Designing an antibody against the inhibitor I9 domain of Pen ch 18.0101

A site that sets oily side chains beside charged ones poses an awkward problem: a binder must exclude water from the former without stranding the latter. The inhibitor I9 domain of Pen ch 18.0101, a subtilisin-like serine protease from Penicillium rubens, has such a site, where a run of lysine and arginine leads into a loop bearing leucine and phenylalanine. All structures and binding outcomes here come from a predictive model, and none is measured.

Target sequence: SYIVVFKKHVDPSSASAHQSWLQEVHTAHTGRMELKKRSLFGFDFEAFMGLKHTFHIAGSLLGYAGHFHEDVIEQIRRHPDVDYIEKDSEVRTM

Starting antibody Fv: VH: QVQLVQSGAEVKKPGASVKVSCKASGYNFTDGTMNWVRQATGQGLEWMGWINAKSGRTGYAQKFQGRVTMTRNTSISTAYMELSSLRSEDTAVYYCARVLEDDDGNYDVYWGQGTTVTVSS VL: QSVLTQPPSVSAAPGQKVTISCSGSSSNIGDLLVSWYQQLPGTAPKLLIYDDNKRASGIPDRFSGSKSGTSATLGITGLQTGDEADYYCGTFDYSGGIRYVFGGGTKLTVL

Here is the predicted structure of the unmutated complex.
């Protein structure tokens, strides 16, 4: 999984457009990649990974976290509104 | 051991609705989708759609969009398919079907016994 | 109009071999995996082959699947009278949105 952080100047309209773009890229990539692995009906590709959480301060979207294929992450990394990406290291401290 | 048991045959008039149930046993009901497939007399199989048993999310074939509603009740491991604005062309056997993976990673499909719906005036 | 085209019927004598074709397109068979189903008279369908060429549990090896280009083929050898049934191919299709499609079906008669 990954944490994606926006540049500070990104306004709500740009953040909304980014999320729409992200959903389109993820759905197209994930859907076809997963369909190639199976021949039987009943595949719910939207139950697969994607956007999980968004981060806000004072109503401004700062970034998001989710599970994305590496090819999708490279497209996210190149997006002009993205400041940086961190790989979310899973720590089981319950 | 896996079993899908459907509700009994229905006779309906044009314009009515029908709701077919499919009770599952022998596997984890919420771990996947339930699919609905119909077959008119002497005709082929026609996929209608699926419902994700855990989330309730659905995906319908375009032909049925606007007329079909798929739901489920996880507490009794039962899926439902409701088809509205019935017409004679909807006369068919309706099947629920579930894809399952065994311990060796092989797949199979389990089918209900079928529910005959007859639409006649 | 069927997305996947199968011959309406095929026939052969007991002990012989038969093949059943399933013709599709680049948005389904050409890019995606194929399954095959058997439906004996008066019963629900039964999975025979999935992922192009893998047999479902309990399916004898005289049933086989193969694919070339945008066409898939079910092969049945050593035909038995109990093989008399309708046979359907199936696959996902993404030409409009993701959906599952069956072929029109092929009636196998064992004479």
């Amino acid at each position: 999984s990954y944490i994606v952080v926006f540049k500070k100047h990104v306004d709500p309209s740009s953040a909304s457009a980014h999320q729409s773009w992200l959903q389109e890229v993820h759905t197209a990539h994930t859907g076809r990649m997963e369909l190639k692995k199976r021949s039987l009906f009943g595949f719910d590709f939207e139950a697969f990974m994607g956007l999980k959480h968004t981060f806000h301060i004072a109503g401004s979207l700062l970034g998001y976290a989710g599970h994305f294929h590496e090819d999708v992450i490279e497209q996210i990394r190149r997006h002009p509104d993205v400041d940086y990406i961190e790989k979310d290291s899973e720590v089981r401290t319950m | 051991q896996v079993q899908l048991v459907q509700s009994g045959a229905e006779v309906k008039k044009p314009g009515a609705s029908v709701k077919v149930s499919c009770k599952a046993s022998g596997y984890n009901f919420t771990d996947g989708t339930m699919n609905w497939v119909r077959q008119a007399t002497g005709q082929g199989l026609e996929w209608m759609g699926w419902i994700n048993a855990k989330s309730g999310r659905t995906g319908y074939a375009q032909k049925f969009q606007g007329r079909v509603t798929m739901t489920r009740n996880t507490s009794i491991s039962t899926a439902y398919m409701e088809l509205s604005s019935l017409r004679s062309e909807d006369t068919a056997v309706y099947y629920c079907a579930r894809v399952l993976e065994d311990d060796d990673g092989n797949y199979d499909v389990y089918w209900g016994q079928g529910t005959t719906v007859t639409v006649s005036s | 109009q069927s997305v996947l085209t199968q011959p309406p019927s095929v026939s052969a004598a007991p002990g012989q071999k038969v093949t059943i074709s399933c013709s599709g397109s680049s948005s389904n068979i050409g890019d995606l995996l194929v399954s095959w189903y058997q439906q004996l008279p008066g019963t629900a369908p039964k999975l025979l082959i999935y992922d192009d060429n893998k047999r479902a549990s309990g399916i004898p090896d005289r049933f086989s699947g193969s694919k070339s280009g945008t066409s898939a083929t079910l092969g049945i050898t050593g035909l038995q009278t109990g093989d008399e049934a309708d046979y359907y191919c199936g696959t996902f299709d993404y030409s409009g949105g993701i959906r599952y499609v069956f072929g029109g079906g092929t009636k196998l008669t064992v004479l």

Binder residues are marked HC (heavy chain) or LC (light chain), and unmarked residues belong to the target. Numbering is sequential along each chain. Every mutant is made from and compared with the parent, the best design so far. The first parent is the starting Fv, which the model cannot place on the target with confidence.

HC N35→I + HC A97→I + LC D31→W + LC L32→I scores as poorly as the parent. The swaps make the binder more hydrophobic overall, but neither design has a reliable binding mode from which to read contacts. The parent stays.

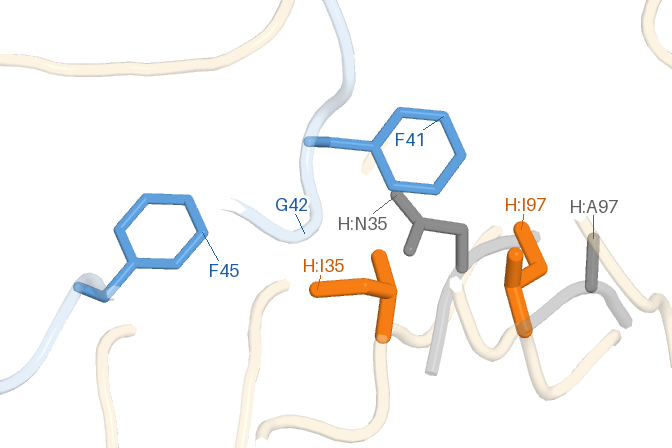
HC N35→I + HC A97→I with target F41, G42 and F45; in the close-ups, old side chains are gray, new ones orange and target residues blue. Here and below, any dashes link polar atoms that lie close in one sampled model; the text follows the consensus of the predictions, so the two can differ.

LC D31→S + LC L32→T leaves computed binding equally poor. Small hydroxyl side chains replace an acid and a leucine in CDR-L1, yet the placement remains uncertain, and neither swap is kept.

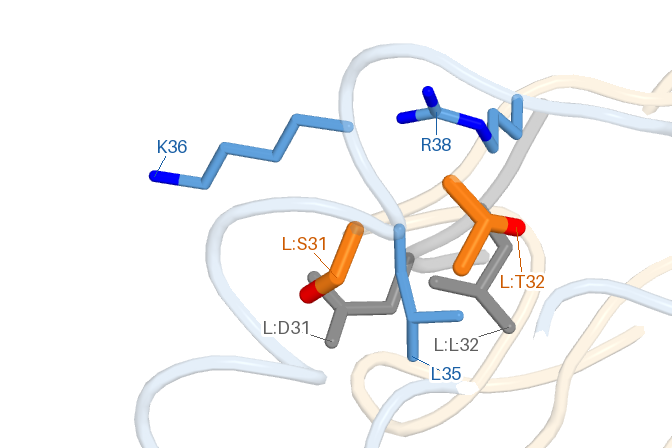
LC D31→S + LC L32→T with target L35, K36 and R38.

With HC R57→F + LC L32→N + LC I98→L + LC Y100→H, predicted affinity is about unchanged. Three binder loops are altered without yielding a trustworthy complex, so the starting Fv remains the parent.

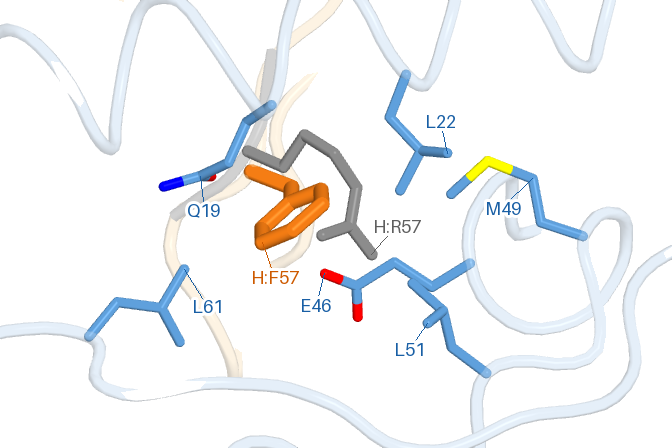
HC R57→F with target Q19, L22, E46, M49, L51 and L61, the old binder overlaid on the new pose.

HC Y107→K + LC F92→Y scores above the parent. A well-defined complex appears, in which HC K107 lies against target L40. LC Y92 contacts target L35, L40 and F41 and hydrogen-bonds to the backbone of L40, G42 and F43. Tyrosine plausibly suits this loop by offering a ring to its side chains and a hydroxyl to its backbone, while lysine has a hydrocarbon stem that can cover leucine. Neither swap can be credited alone, and both pass into the new parent.

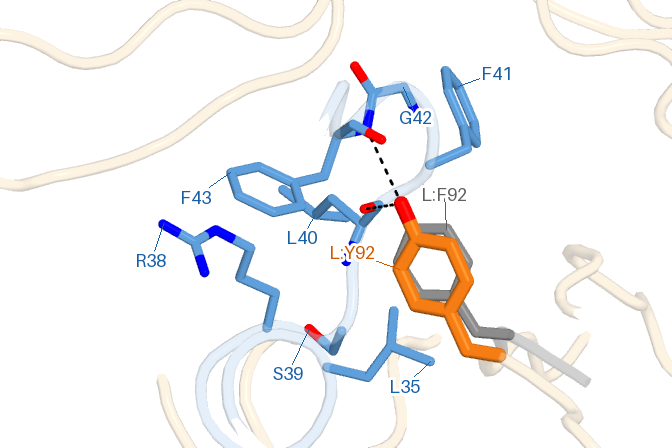
LC F92→Y with target L35, R38, S39, L40, F41, G42 and F43.

For HC R57→F + HC K107→D + LC Y100→F, computed binding goes down. In the parent, HC R57 forms a salt bridge with target D44 and touches E46 and A47, while LC Y100 rests on target L40 and F41 and hydrogen-bonds to the S39 backbone. The mutant has no dependable placement and is dropped. Losing the arginine's charge, losing the tyrosine's hydroxyl or putting an acid beside L40 could each contribute.

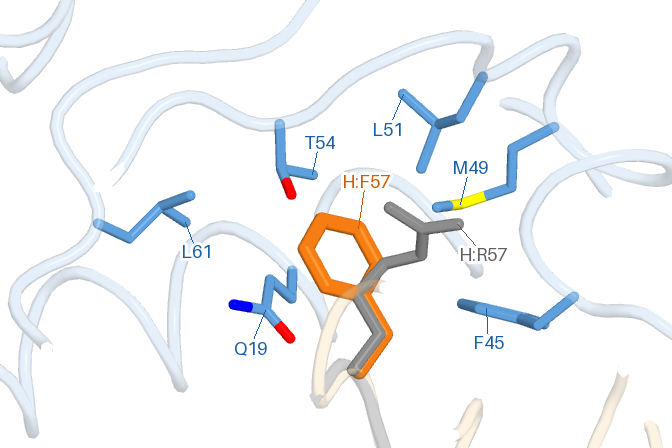
HC R57→F with target Q19, F45, M49, L51, T54 and L61, the old binder overlaid on the new pose.

HC R57→Y + HC V99→L + LC D51→E is predicted to be very damaging. The parent's HC V99 sits against target L40 and F41, and its LC D51 hydrogen-bonds to both the side chain and backbone of target S39. Lengthening each by a carbon may spoil a close fit, and the salt-bridging arginine goes too. The model can no longer position the binder reliably, so the parent stands.

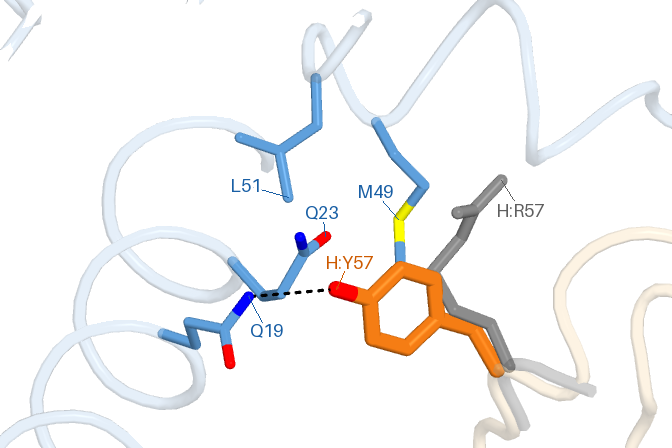
HC R57→Y with target Q19, Q23, M49 and L51, the old binder overlaid on the new pose.

HC V109→M + LC Y94→Q is less likely to bind, by the model. Before the swaps, HC V109 touches target L40 and F41, and LC Y94 lies on target R32; afterwards the complex is ill defined. Methionine may be too long for the space beside the loop, although the lost ring could also matter. Neither swap is retained.

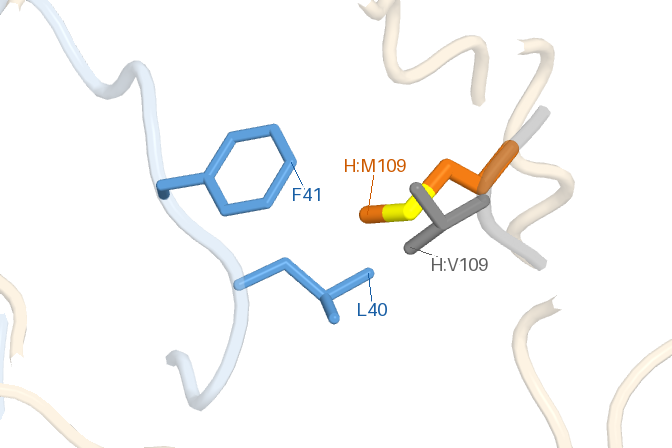
HC V109→M with target L40 and F41.

With HC N35→E + LC V34→T, predicted affinity decreases. The parent's HC N35 meets target F41 and hydrogen-bonds to the G42 backbone, whereas LC V34 only grazes target S39. The mutant finds no convincing orientation and is set aside. Glutamate is the likelier cause, since its carboxylate cannot donate a hydrogen bond and would put a charge beside an oily ring.

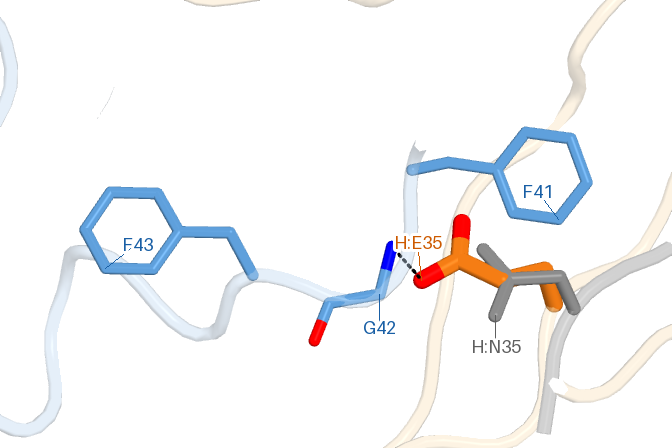
HC N35→E with target F41, G42 and F43.

HC N52→S + HC R57→F + LC Y92→F + LC Y94→I scores far above the parent and replaces it. The binder shifts on the target. HC N52 and HC R57 had both bonded to target D44; now HC S52 touches F45 and hydrogen-bonds to E46, while HC F57 nestles among target Q19, L22, F45, L51, T54 and Y64. LC F92 gives up the tyrosine's hydrogen bonds but contacts L35, L40, F41 and F43, and LC I94 keeps the contact with R32. Elsewhere, HC T33 and HC N35 move their hydrogen bonds from the backbone of target G42 to that of F41.

Burying a phenyl ring in a largely hydrophobic pocket is an attractive explanation. However, HC F57 also appears in two earlier mutants that bring no gain, so any benefit seems to depend on the accompanying residues.

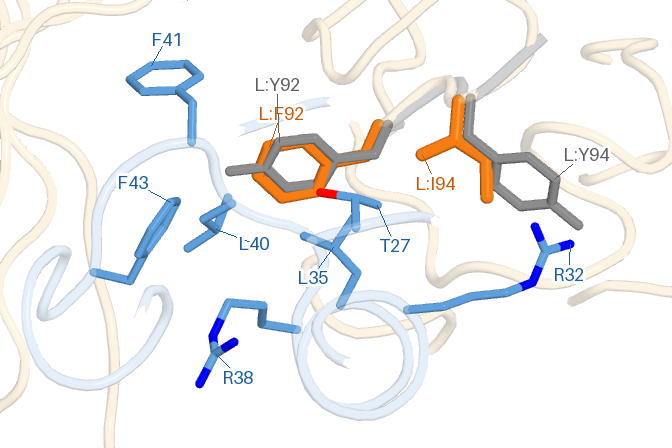
LC Y92→F + LC Y94→I with target T27, R32, L35, R38, L40, F41 and F43, the old binder overlaid on the new pose.

HC T33→N + LC I98→L scores below the parent. HC T33 had bonded to the target F41 backbone and touched F45; HC N33 bonds instead to the F43 backbone and touches G42 and F45. LC L98 keeps the isoleucine's contacts with target L35 and F48 but misses Q23. HC N35 also loses its bond to F41, LC D31 loses its salt bridge to K36, and HC K107 approaches the likewise positive R38. These polar disturbances may explain the decline, and the parent is unchanged.

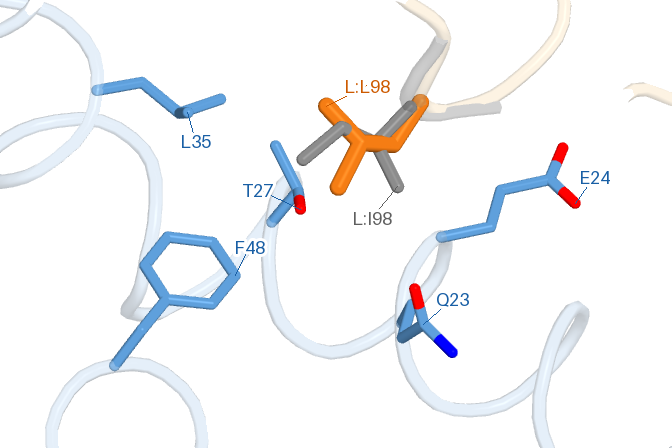
LC I98→L with target Q23, E24, T27, L35 and F48.

For HC S52→V + LC I94→W, computed binding goes down sharply. HC V52 touches target F45 and E46 but cannot supply the serine's hydrogen bond to E46, while LC W94 still lies on target R32. HC W50 also loses a hydrogen bond to Q23, although LC S35 gains bonds to S39. Depriving a carboxylate of a partner may be costly, as may the tryptophan's bulk. Both swaps are discarded.

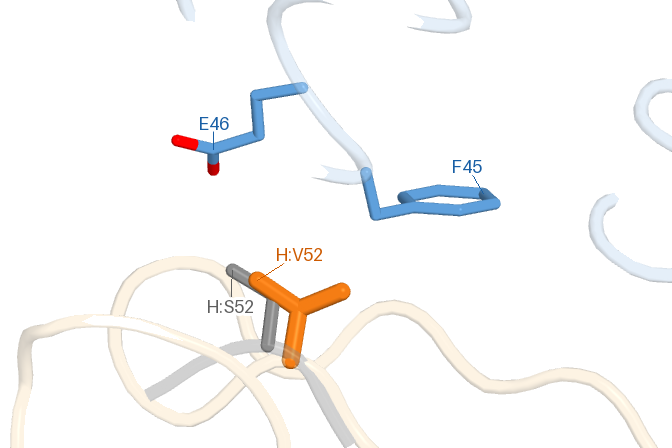
HC S52→V with target F45 and E46.

LC L33→Y + LC V34→N is predicted to be damaging and is not adopted. LC Y33 covers the same target stretch as the leucine, K36 through S39, and LC N34 is as marginal to S39 as the valine. The cost may be indirect: despite new hydrogen bonds elsewhere, LC D51 loses its bond to the S39 backbone, HC W50 its bond to Q23, and HC F57 its contact with L22.

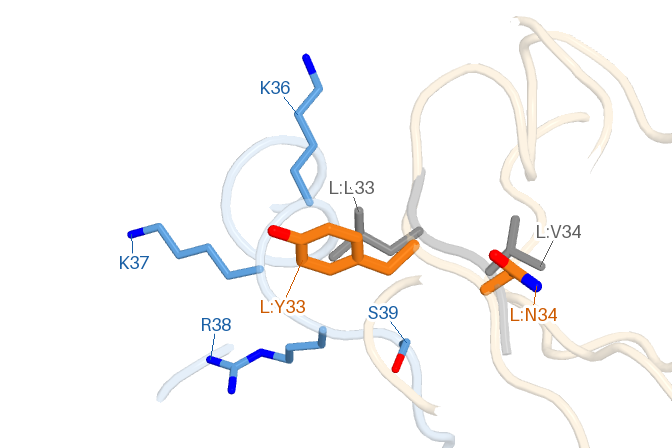
LC L33→Y + LC V34→N with target K36, K37, R38 and S39.

With HC T33→N + HC D104→N + LC I98→L, predicted affinity increases, and all three swaps are carried forward. HC N33 hydrogen-bonds to the backbone of both target F41 and F43, where threonine bonded only to F41. LC L98 retains Q23, L35 and F48, though HC Q65 loses a bond to S20.

The other two swaps scored below this same parent on their own, so HC D104→N makes the difference in this setting. Yet neither residue at HC 104 touches the target consistently. Removing the charge might alter the shape or electrostatics of CDR-H3, but direct contacts do not explain it.

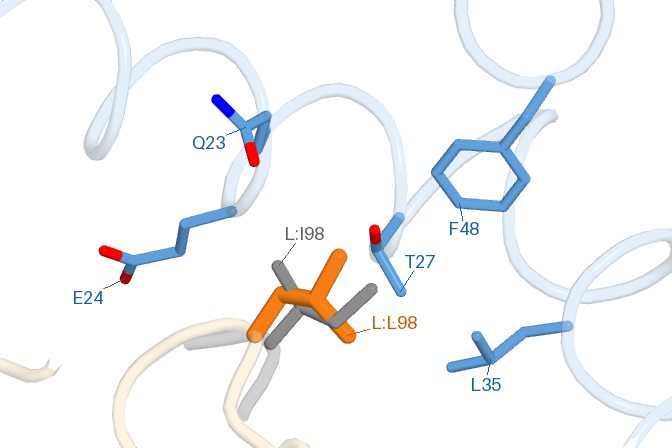
LC I98→L with target Q23, E24, T27, L35 and F48.

HC G32→E + HC A97→F + LC L33→F is much less likely to bind, by the model. HC A97 had touched target F41, but HC F97 makes no lasting contact. LC F33 loses target K36, and HC E32, like the glycine, only brushes the loop. HC N33 and HC N35 both lose their hydrogen bonds to the target backbone, which suggests that the added bulk unseats the loop. The parent stays.

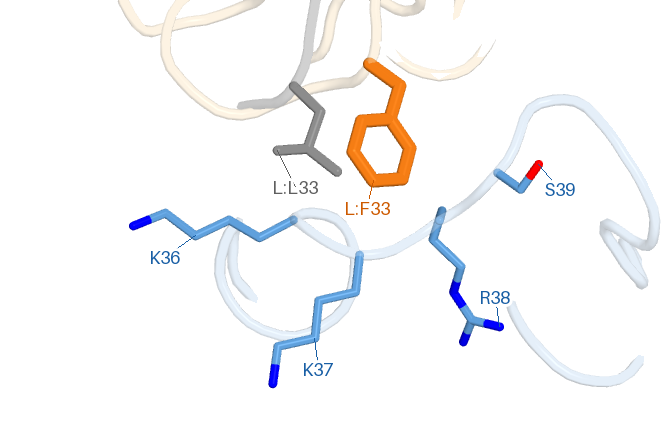
LC L33→F with target K36, K37, R38 and S39.

LC V34→N + LC Y50→L is predicted to be tolerated, with no clear gain, so the parent is kept. LC L50 meets target L40 as the tyrosine did, implying that this contact needs no aromatic ring, and LC N34 remains at the fringe of target S39. Some contacts lapse, including LC L33 with K36 and HC W50 with F41, at little computed cost.

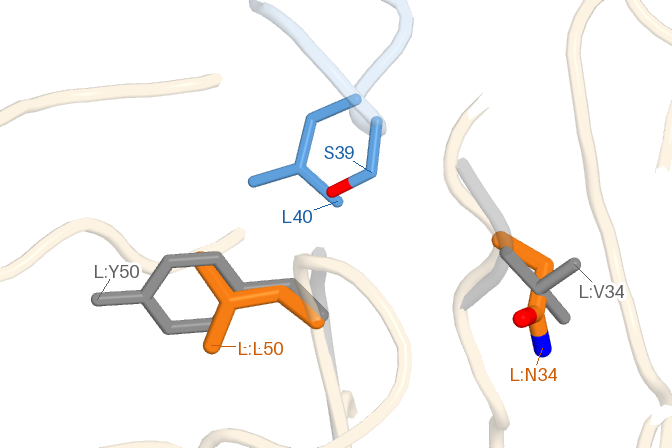
LC V34→N + LC Y50→L with target S39 and L40.

HC E101→Y + LC D31→Q + LC L33→D + LC L98→G scores far below the parent. HC E101 had no regular partner, but LC D31 formed salt bridges with target R32 and K36, LC L33 lay along K36 through S39, and LC L98 covered Q23, L35 and F48. Removing a complementary charge and two leucines together plausibly explains why the model loses a credible complex. The mutant is dropped.

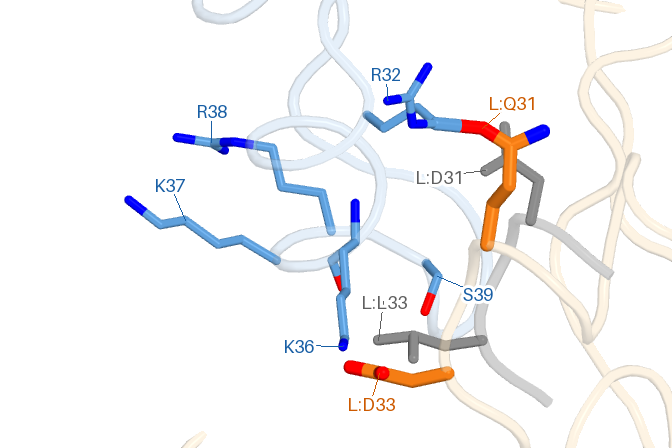
LC D31→Q + LC L33→D with target R32, K36, K37, R38 and S39.

With HC N35→S + HC T58→Y + HC K107→M, predicted affinity decreases steeply. HC S35 still touches target F41 but lacks the asparagine's bond to its backbone. HC Y58 preserves the threonine's hydrogen bonds to target Q19 and Q23 and adds packing against S16 and Q19, while HC M107 stays on L40. Elsewhere, HC N33 loses its bond to F43 and HC W50 its bond to Q23. Serine may be too short to secure the loop, though its effect is not isolated. None of the swaps is kept.

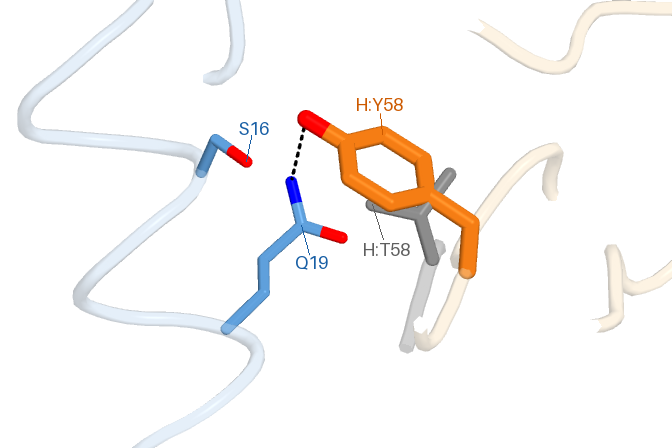
HC T58→Y with target S16 and Q19.

The best design overall scores far above the start and has a confidently modelled interface. It carries HC T33→N + HC N52→S + HC R57→F + HC D104→N + HC Y107→K + LC Y94→I + LC I98→L, with LC 92 back at its original phenylalanine.

Final sequence: VH: QVQLVQSGAEVKKPGASVKVSCKASGYNFTDGNMNWVRQATGQGLEWMGWISAKSGFTGYAQKFQGRVTMTRNTSISTAYMELSSLRSEDTAVYYCARVLEDDNGNKDVYWGQGTTVTVSS VL: QSVLTQPPSVSAAPGQKVTISCSGSSSNIGDLLVSWYQQLPGTAPKLLIYDDNKRASGIPDRFSGSKSGTSATLGITGLQTGDEADYYCGTFDISGGLRYVFGGGTKLTVL

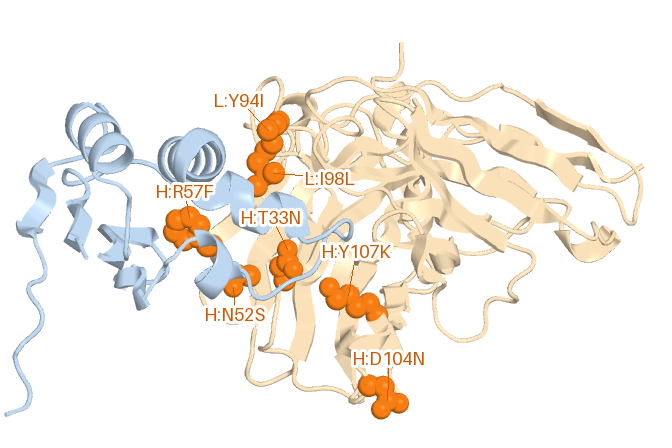
The whole final complex, with the target pale blue, the binder pale orange and side chains that differ from the start as orange spheres.

For this target, the predictions favor a binder that encloses the loop's L40 and F41 in nonpolar surface. That means compact side chains at HC A97, HC V99 and HC V109, rings at HC W50 and LC F92, and the stem of HC K107, with either tyrosine or leucine at LC 50. They also favor polar partners for the loop's backbone: the amides of HC N33 and HC N35 at F41, HC N33 again at F43, and LC D51 and LC Y100 at S39.

Around this core, the favored combination places HC F57 in the pocket by target L22, F45 and L51, the small hydroxyl side chain of HC S52 at E46, and the acid of LC D31 at R32 and K36. Leucine suits LC 33, along the basic stretch, and an aliphatic side chain suits LC 98, against L35 and F48. The pairing of HC N33 with LC L98 is favored only alongside neutral HC N104. The changes to avoid, with the caution that each is seen only among other swaps, are added bulk or negative charge beside L40 and F41, aromatic rings at LC 33, and replacements that remove the polar contacts of HC N35, HC S52 or LC D31.